# Changing a minibinder against a DUF1795 domain-containing protein

The target was a DUF1795 domain-containing protein from Ferroacidibacillus organovorans.

Target sequence: MIPSIQFQGAEHCAFYFEDVHLMLVQFERESFRMLYLLTGQTGDALTLSFPGSLYTEQVMEQVERIFFVELNELQREPVRLALGAYFPVGSNRVGAYYERGSDETTLYFLRIVGDAPDVTLETIEDPSEHRAVAEAFQTRYQNVFFIEK

Starting binder: SKKMILKLTVEDPKRGQIVDVYIYEDGDEAELTIVVKNLETGEVLREISMNLSIEDGFYEAFKIARKVAEENQ

Folding the sequences together gives this model.
Amino acid sequence: MIPSIQFQGAEHCAFYFEDVHLMLVQFERESFRMLYLLTGQTGDALTLSFPGSLYTEQVMEQVERIFFVELNELQREPVRLALGAYFPVGSNRVGAYYERGSDETTLYFLRIVGDAPDVTLETIEDPSEHRAVAEAFQTRYQNVFFIEK
Amino acid sequence: SKKMILKLTVEDPKRGQIVDVYIYEDGDEAELTIVVKNLETGEVLREISMNLSIEDGFYEAFKIARKVAEENQ
């Protein structure tokens, strides 16, 4: 879900941590980040609540280092991605990423490896693994990422 | 007329309070309204409003929420 309201001078990124709908907010003026539950969106209005410091720390430990990603390709501008969903597939953790600043709903699936602080991302090269990940994503989030434009 | 564009809720258990921060859009400006309630009963204890730019309104709303959260760590 992408909020319709722009925060001037700030970045705000909605994402799912498993089944929990959250929003990460970071202002350009300051380098702090805050995590909120996204509990409602009516029209262009947002309803947020703070989920507590313990929960925030637990989530951010898993996602903070992998939330924003830059993919570099030879002879092309880098692609800037943000985490849209963090979810399990079998024994693996997977991130579904979207291109920042794009109206496209195109997703990039990356495998999350290691444990904090040594978390890294790998591309999913095996086509059958990629299909399984995409199907798991669809099953879990089908009513979230198919919003008609 | 004004419309709500943000409701941000944070609990303040050390003071026994809930803090609700609202942003209402009014043209190019925002009205920031802070409502402090009794945590147990929901009784409104205090309500403060101010007019700011939309950007400053959002910034202050999240800053208030951050301060309450940090004081209750």

Every structure and outcome here was a computer prediction, and none was measured in a laboratory.

## Step 1: L to A at position 8

L8, in the binder's first strand, rested against target Y36 and L48. With alanine there, the modelled interaction got weaker. The binder could not be placed reliably, perhaps because a methyl group left a hydrophobic space unfilled.

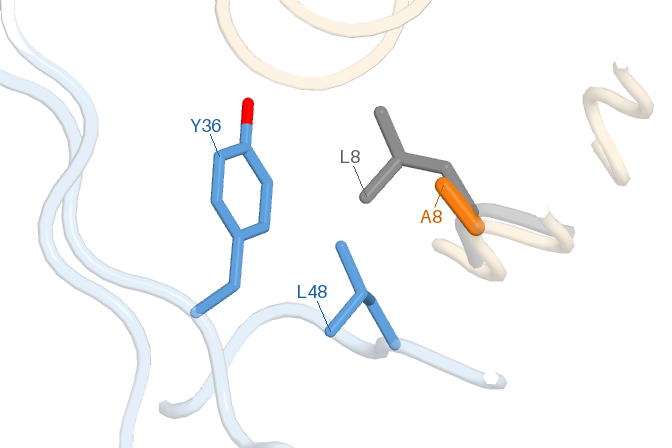
L to A at position 8 near target Y36 and L48, with the old side chain gray, the new one orange and target residues blue. The close-ups each come from a single predicted structure, whose polar contacts are dashed; the text follows the consensus of the predictions, so the two can differ.

## Step 2: I to V at position 5, A to K at position 65

Binder I5 touched the target's own I5 and hydrogen-bonded to target L46, backbone to backbone. A65, in the binder's helix, met target Y36. This pair was predicted to bind more weakly, and its position was uncertain. Lysine may have been too long and charged for the site, though neither change was tested alone.

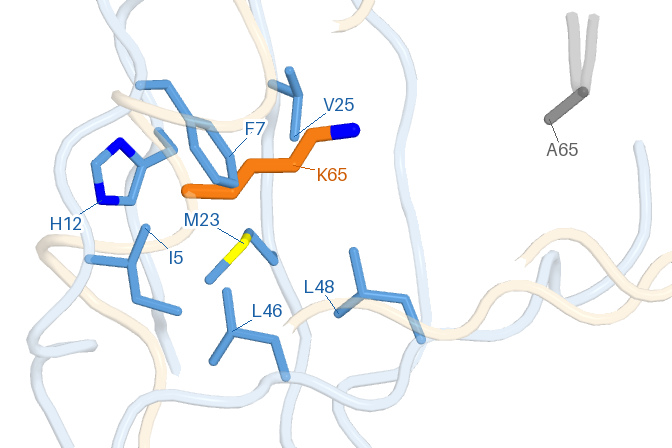
A to K at position 65, overlaid on the earlier pose, with target residues including V25, L46 and L48.

## Step 3: M to V at position 4, Y to R at position 59

Strand residue M4 only grazed target A45, while helix residue Y59 lay against target F27, R29 and E30 and hydrogen-bonded to E30. The modelled interface deteriorated. No dependable arrangement emerged, and placing arginine beside the target's positive R29 was one possible cause.

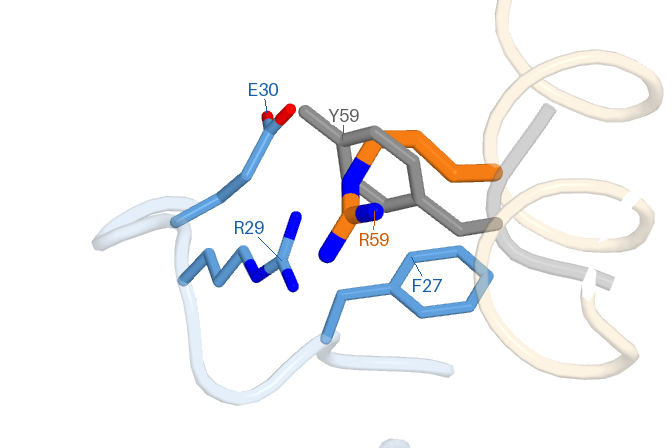
Y to R at position 59, with target F27, R29 and E30.

## Step 4: I to L at position 5, F to I at position 58

Binder I5 met target I5 and L46, and helix residue F58 leaned on target F7. The modelled interaction got stronger, making this variant the current lead. L5 kept the backbone bond but lost touch with target I5, and I58 still reached target F7. Position 58 evidently needed no aromatic ring, but the contacts did not explain the gain.

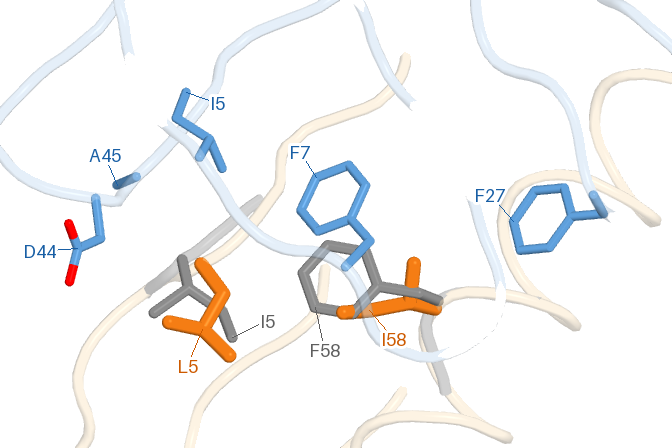
I to L at position 5 and F to I at position 58, with target I5, F7 and D44.

## Step 5: K to S at position 7, F to I at position 62

Binder K7 lay against target T47 and made backbone hydrogen bonds to L46 and L48. From the helix, F62 reached target F7, V25, F27, Y36 and L48. Predicted binding was far weaker, with no trustworthy placement. Isoleucine probably could not fill that broad hydrophobic pocket, although serine may have contributed too.

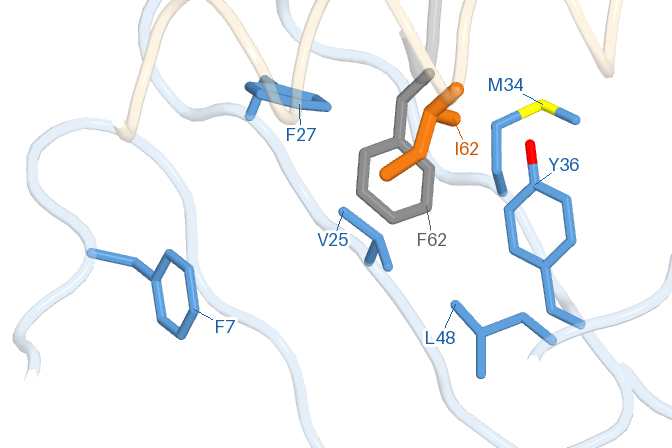
F to I at position 62, among target F7, V25, F27, Y36 and L48.

## Step 6: M to A at position 4, L to W at position 5, R to V at position 66

Binder M4 brushed target A45, L46 and T47, and L5 bonded to the target's L46 backbone. Helix residue R66 formed a salt bridge with target E30 and lay across F32 and M34. The modelled interface deteriorated sharply, leaving the binding geometry unresolved. Tryptophan's bulk or the loss of arginine's reach could have been responsible.

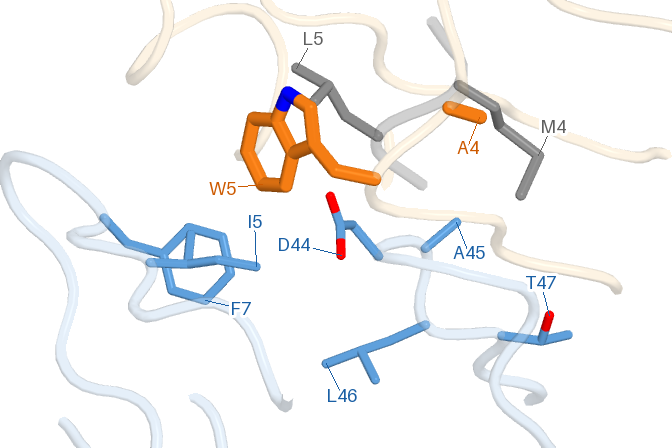
L to W at position 5 and M to A at position 4, near target D44, A45, L46 and T47.

## Step 7: A to V at position 69

A69, near the end of the binder's helix, touched target F50. With valine, the design was predicted to bind much more tightly and became the current lead. V69 still met F50, binder L5 gained contact with target I5, and binder A65 left target Y36. Valine's extra methyl groups probably filled the space beside F50 more snugly.

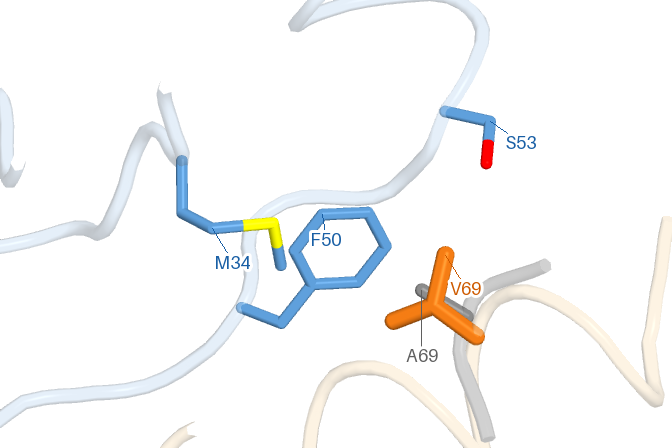
A to V at position 69, with target M34, F50 and S53.

## Step 8: K to S at position 7, I to M at position 58

Binder K7 paired with the target's L46 to L48 stretch, and I58 touched target F7. The modelled interaction got much weaker. Both replacements kept those contacts, and new ones appeared with target F32, M34 and Y36, but binder L5 lost target I5 and binder F62 lost target F7. The additional contacts thus brought no net benefit, and neither change could be singled out.

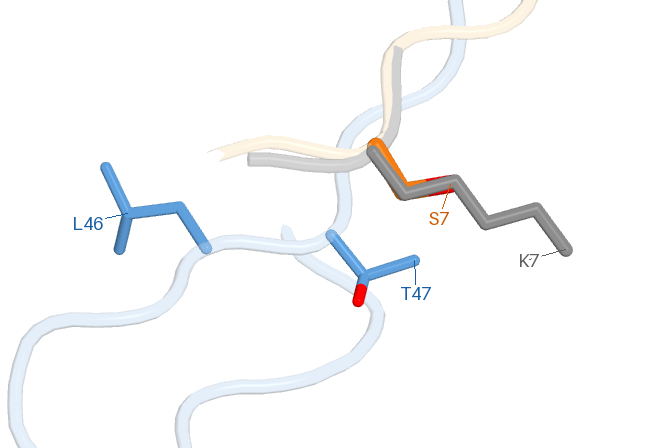
K to S at position 7, beside target L46 and T47.

## Step 9: L to H at position 5, L to I at position 8

Binder L5 contacted target I5 and the L46 backbone, while L8 met target Y36 and L48. This variant was predicted to bind more weakly. H5 kept only the backbone bond, and I8 reached only Y36. A more polar residue at 5 and a differently branched one at 8 may each have loosened the packing.

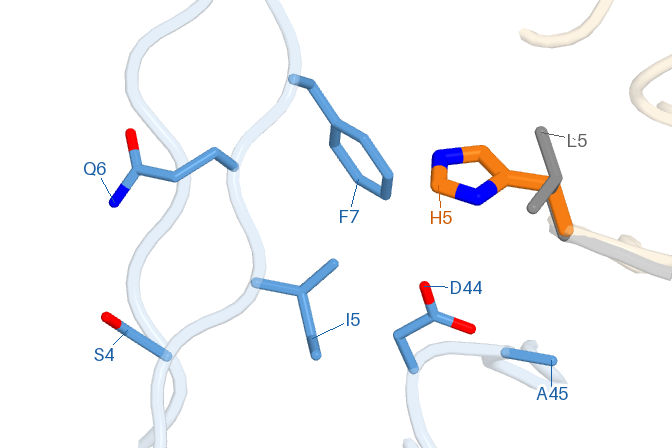
L to H at position 5, with target I5, F7, D44 and A45.

## Step 10: K to T at position 7

Binder K7 ran alongside target T47, its backbone bonded to L46 and L48. Threonine made the modelled interaction weaker. Those contacts all survived, while binder L5 lost target I5 and V69 gained target M34. Lysine's long chain may have covered T47 better than threonine or serine, though the contacts left the cause unclear.

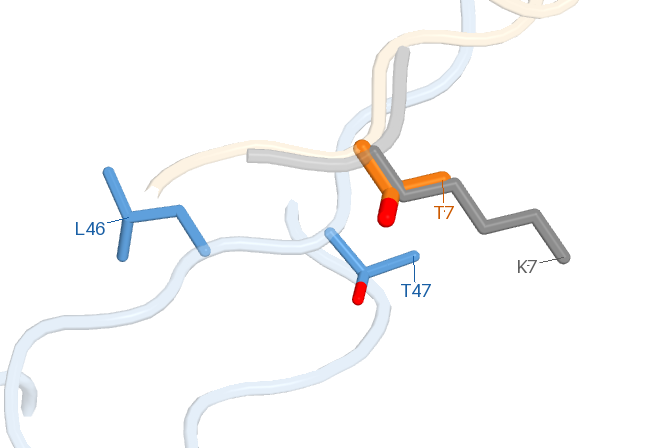
K to T at position 7, beside target L46 and T47.

## Step 11: L to V at position 8, I to E at position 58

Binder L8 sat against target Y36 and L48, and I58 against target F7. The modelled interface deteriorated greatly. V8 retained both partners, but E58 left F7 and only skimmed target H12, and binder F62 also lost F7. A charge beside this hydrophobic patch was the likelier problem, though valine's share was unknown.

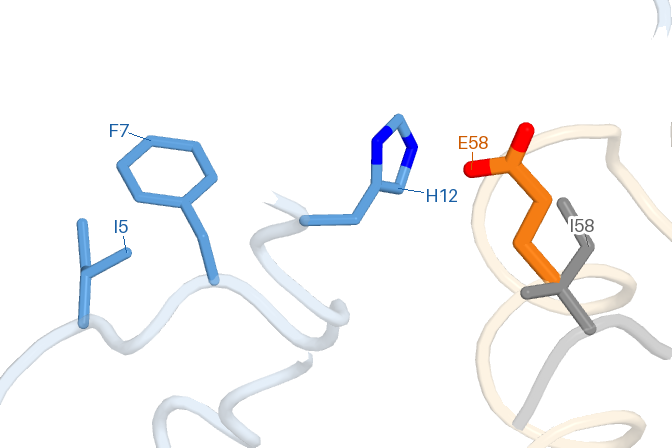
I to E at position 58, with target I5, F7 and H12.

## Step 12: D to L at position 56

D56, in the binder's helix, formed a salt bridge with target R29. Predicted binding became far weaker. Leucine hardly reached R29 and could not complement its charge, suggesting that this ion pair helped anchor the helix.

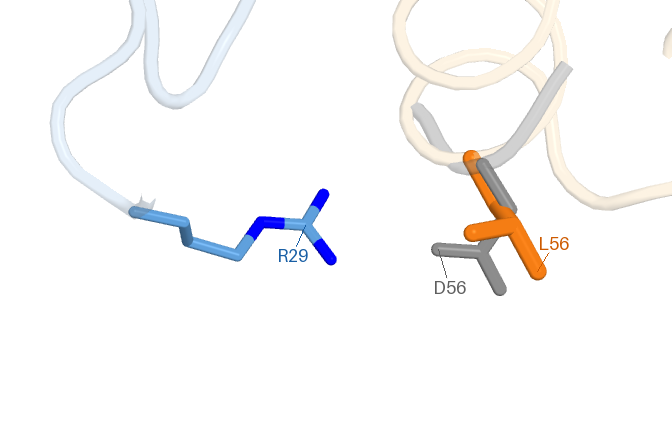
D to L at position 56, near target R29.

## Step 13: Y to H at position 59

Binder Y59 spanned target F27, R29 and E30, with a hydrogen bond to E30. The modelled interaction got weaker. Histidine retained only F27, probably because its smaller, more polar ring covered this surface poorly.

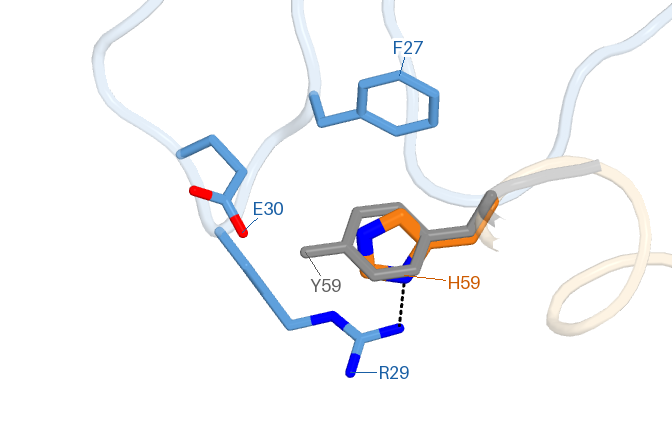
Y to H at position 59, with target F27, R29 and E30.

## Step 14: I to T at position 54, Y to R at position 59

Helix residue I54 had no consistent target partner, whereas Y59 covered target F27, R29 and E30. This design was predicted to bind far more weakly. T54 stayed out of contact, R59 met only F27, and binder E55 and D56 lost their salt bridges to target R29. The added positive charge plausibly disturbed those pairs, although threonine could also have unsettled the helix.

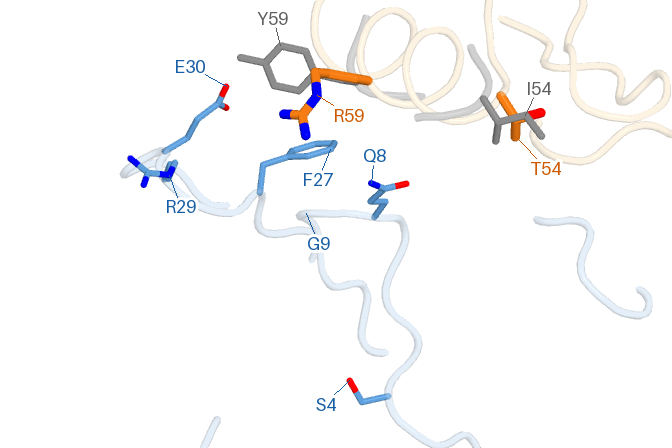
Y to R at position 59 and I to T at position 54, with target F27, R29 and E30.

## Step 15: K to R at position 3, I to L at position 54, Y to F at position 59

Strand residue K3 only brushed target D44, I54 had no stable partner, and Y59 hydrogen-bonded to target E30 while touching F27 and R29. The modelled interface improved, and all three changes entered the current lead.

R3 formed a salt bridge with D44, and L54 remained out of contact. F59 gave up the hydrogen bond but kept its neighbors and added target F32. Binder F62 also reached F32, K63 paired with target E30, and V69 met target M34. A large nonpolar ring seemed to suit position 59, but the credit could not be divided among the changes.

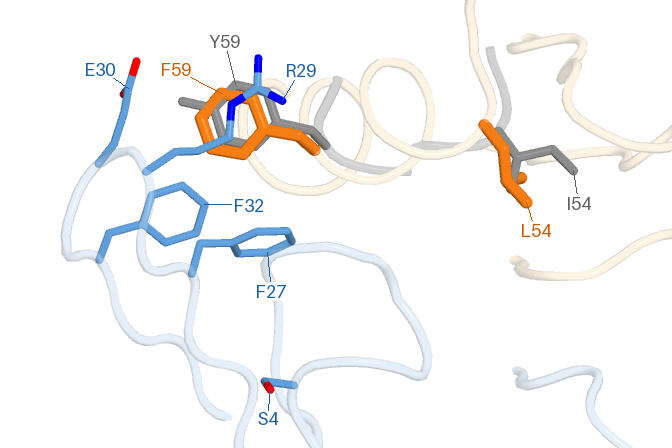
Y to F at position 59 and I to L at position 54, with target F27, R29, E30 and F32.

## Step 16: V to F at position 10, K to M at position 63

Strand residue V10 rested on target F50, and helix residue K63 paired with target E30. The modelled interaction got far weaker. F10 scarcely met F50, M63 traded the salt bridge for target F32, and binder L8, F62 and V69 lost target Y36, F32 and M34, respectively. Such scattered losses suggested that the bulky ring had shifted the binder, though the missing charge may have mattered too.

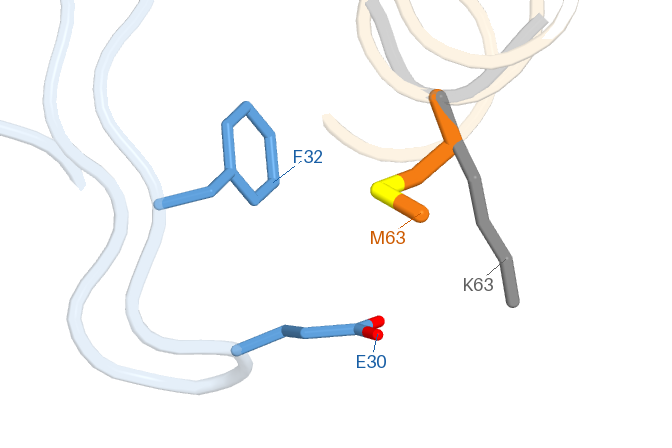
K to M at position 63, with target E30 and F32.

## Step 17: R to Q at position 3, L to E at position 6, R to E at position 66

Binder R3 paired with target D44, strand residue L6 nestled against target L46 and L48, and R66 lay over target F32 and M34. The modelled interface deteriorated severely, and the binder had no well-defined position. Losing an ion pair and putting acidic groups against hydrophobic surfaces could all have contributed.

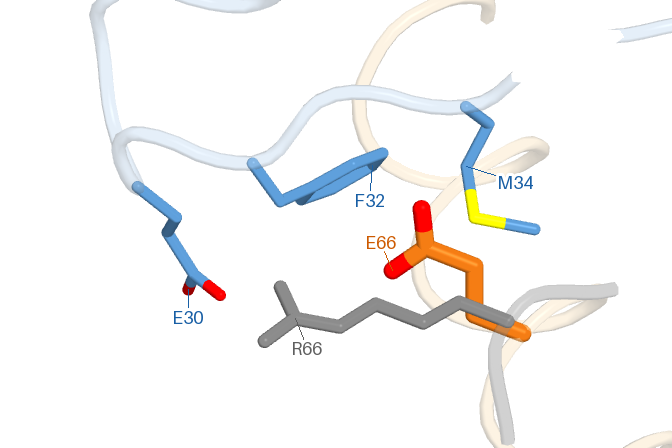
R to E at position 66, overlaid on the earlier pose, with target E30, F32 and M34.

## Step 18: E to K at position 40, M to E at position 50

Neither E40, in a binder loop, nor M50, in its fourth strand, touched the target consistently. Predicted binding stayed about the same, so the current lead was retained. Both replacements remained out of contact. Binder F62 lost target F32 and K63 lost its bridge to target E30, hinting that these contacts were dispensable.

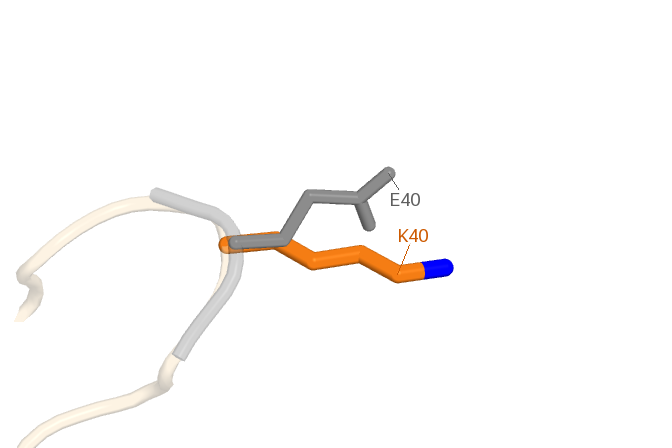
E to K at position 40, with no target residue near enough to draw.

## Step 19: L to A at position 5, K to Y at position 7, V to A at position 69

Binder L5 touched target D44 and the L46 backbone, K7 paired along target L46 to L48, and V69 met target M34 and F50. The variant was predicted to bind much more weakly, with no credible docking arrangement. Undoing the change from step 7 probably hurt, and the strand changes may have compounded it.

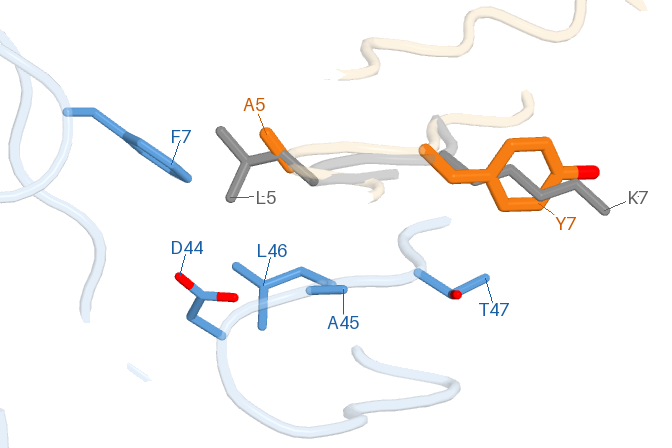
K to Y at position 7 and L to A at position 5, overlaid on the earlier pose, with target D44, L46 and T47.

## What the predictions favor against this target

The best design came from step 15 and carried R3, L5, L54, I58, F59 and V69. Its interface was modelled with confidence, and it was predicted to bind far more tightly than the starting binder.

Final binder: SKRMLLKLTVEDPKRGQIVDVYIYEDGDEAELTIVVKNLETGEVLREISMNLSLEDGIFEAFKIARKVVEENQ

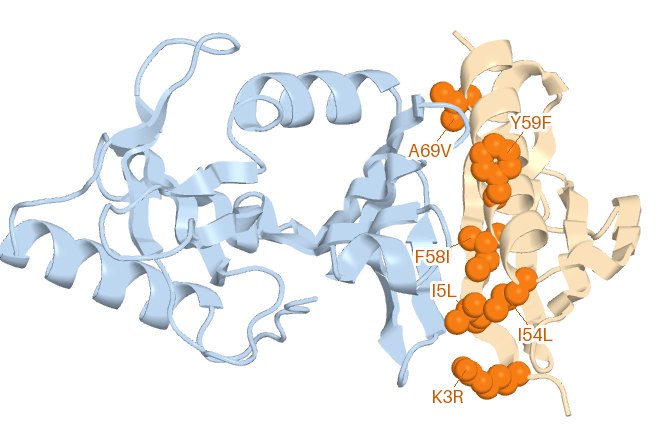
The final complex, with the target pale blue, the binder pale orange and side chains that differ from the start as orange spheres.

The predictions favored a binder strand whose positions 5, 7 and 9 made backbone bonds with target L46, L48 and F50. Leucines at 6 and 8 covered target L46, L48 and Y36, and a compact valine at 10 met F50. Lysine fared better than threonine at 7, despite equivalent backbone bonds.

On the binder's helix, the favored set was a nonpolar residue at 58 against target F7, a large aromatic at 59 over F27, phenylalanine at 62 in the central pocket, and a long arginine at 66 across F32 and M34. The clearest single gain came from valine at 69, beside target F50.

Among the charges, binder D56 opposite target R29 had the strongest support, while R3 opposite target D44 arrived only alongside other changes. The predictions argued against removing the acid at 56, shrinking 8 or 69, or placing histidine or arginine at 59. With less certainty, since these changes came in combination, they also disfavored bulky rings at 5 and 10, a smaller residue at 62, lysine at 65, and acids at 6, 58 and 66.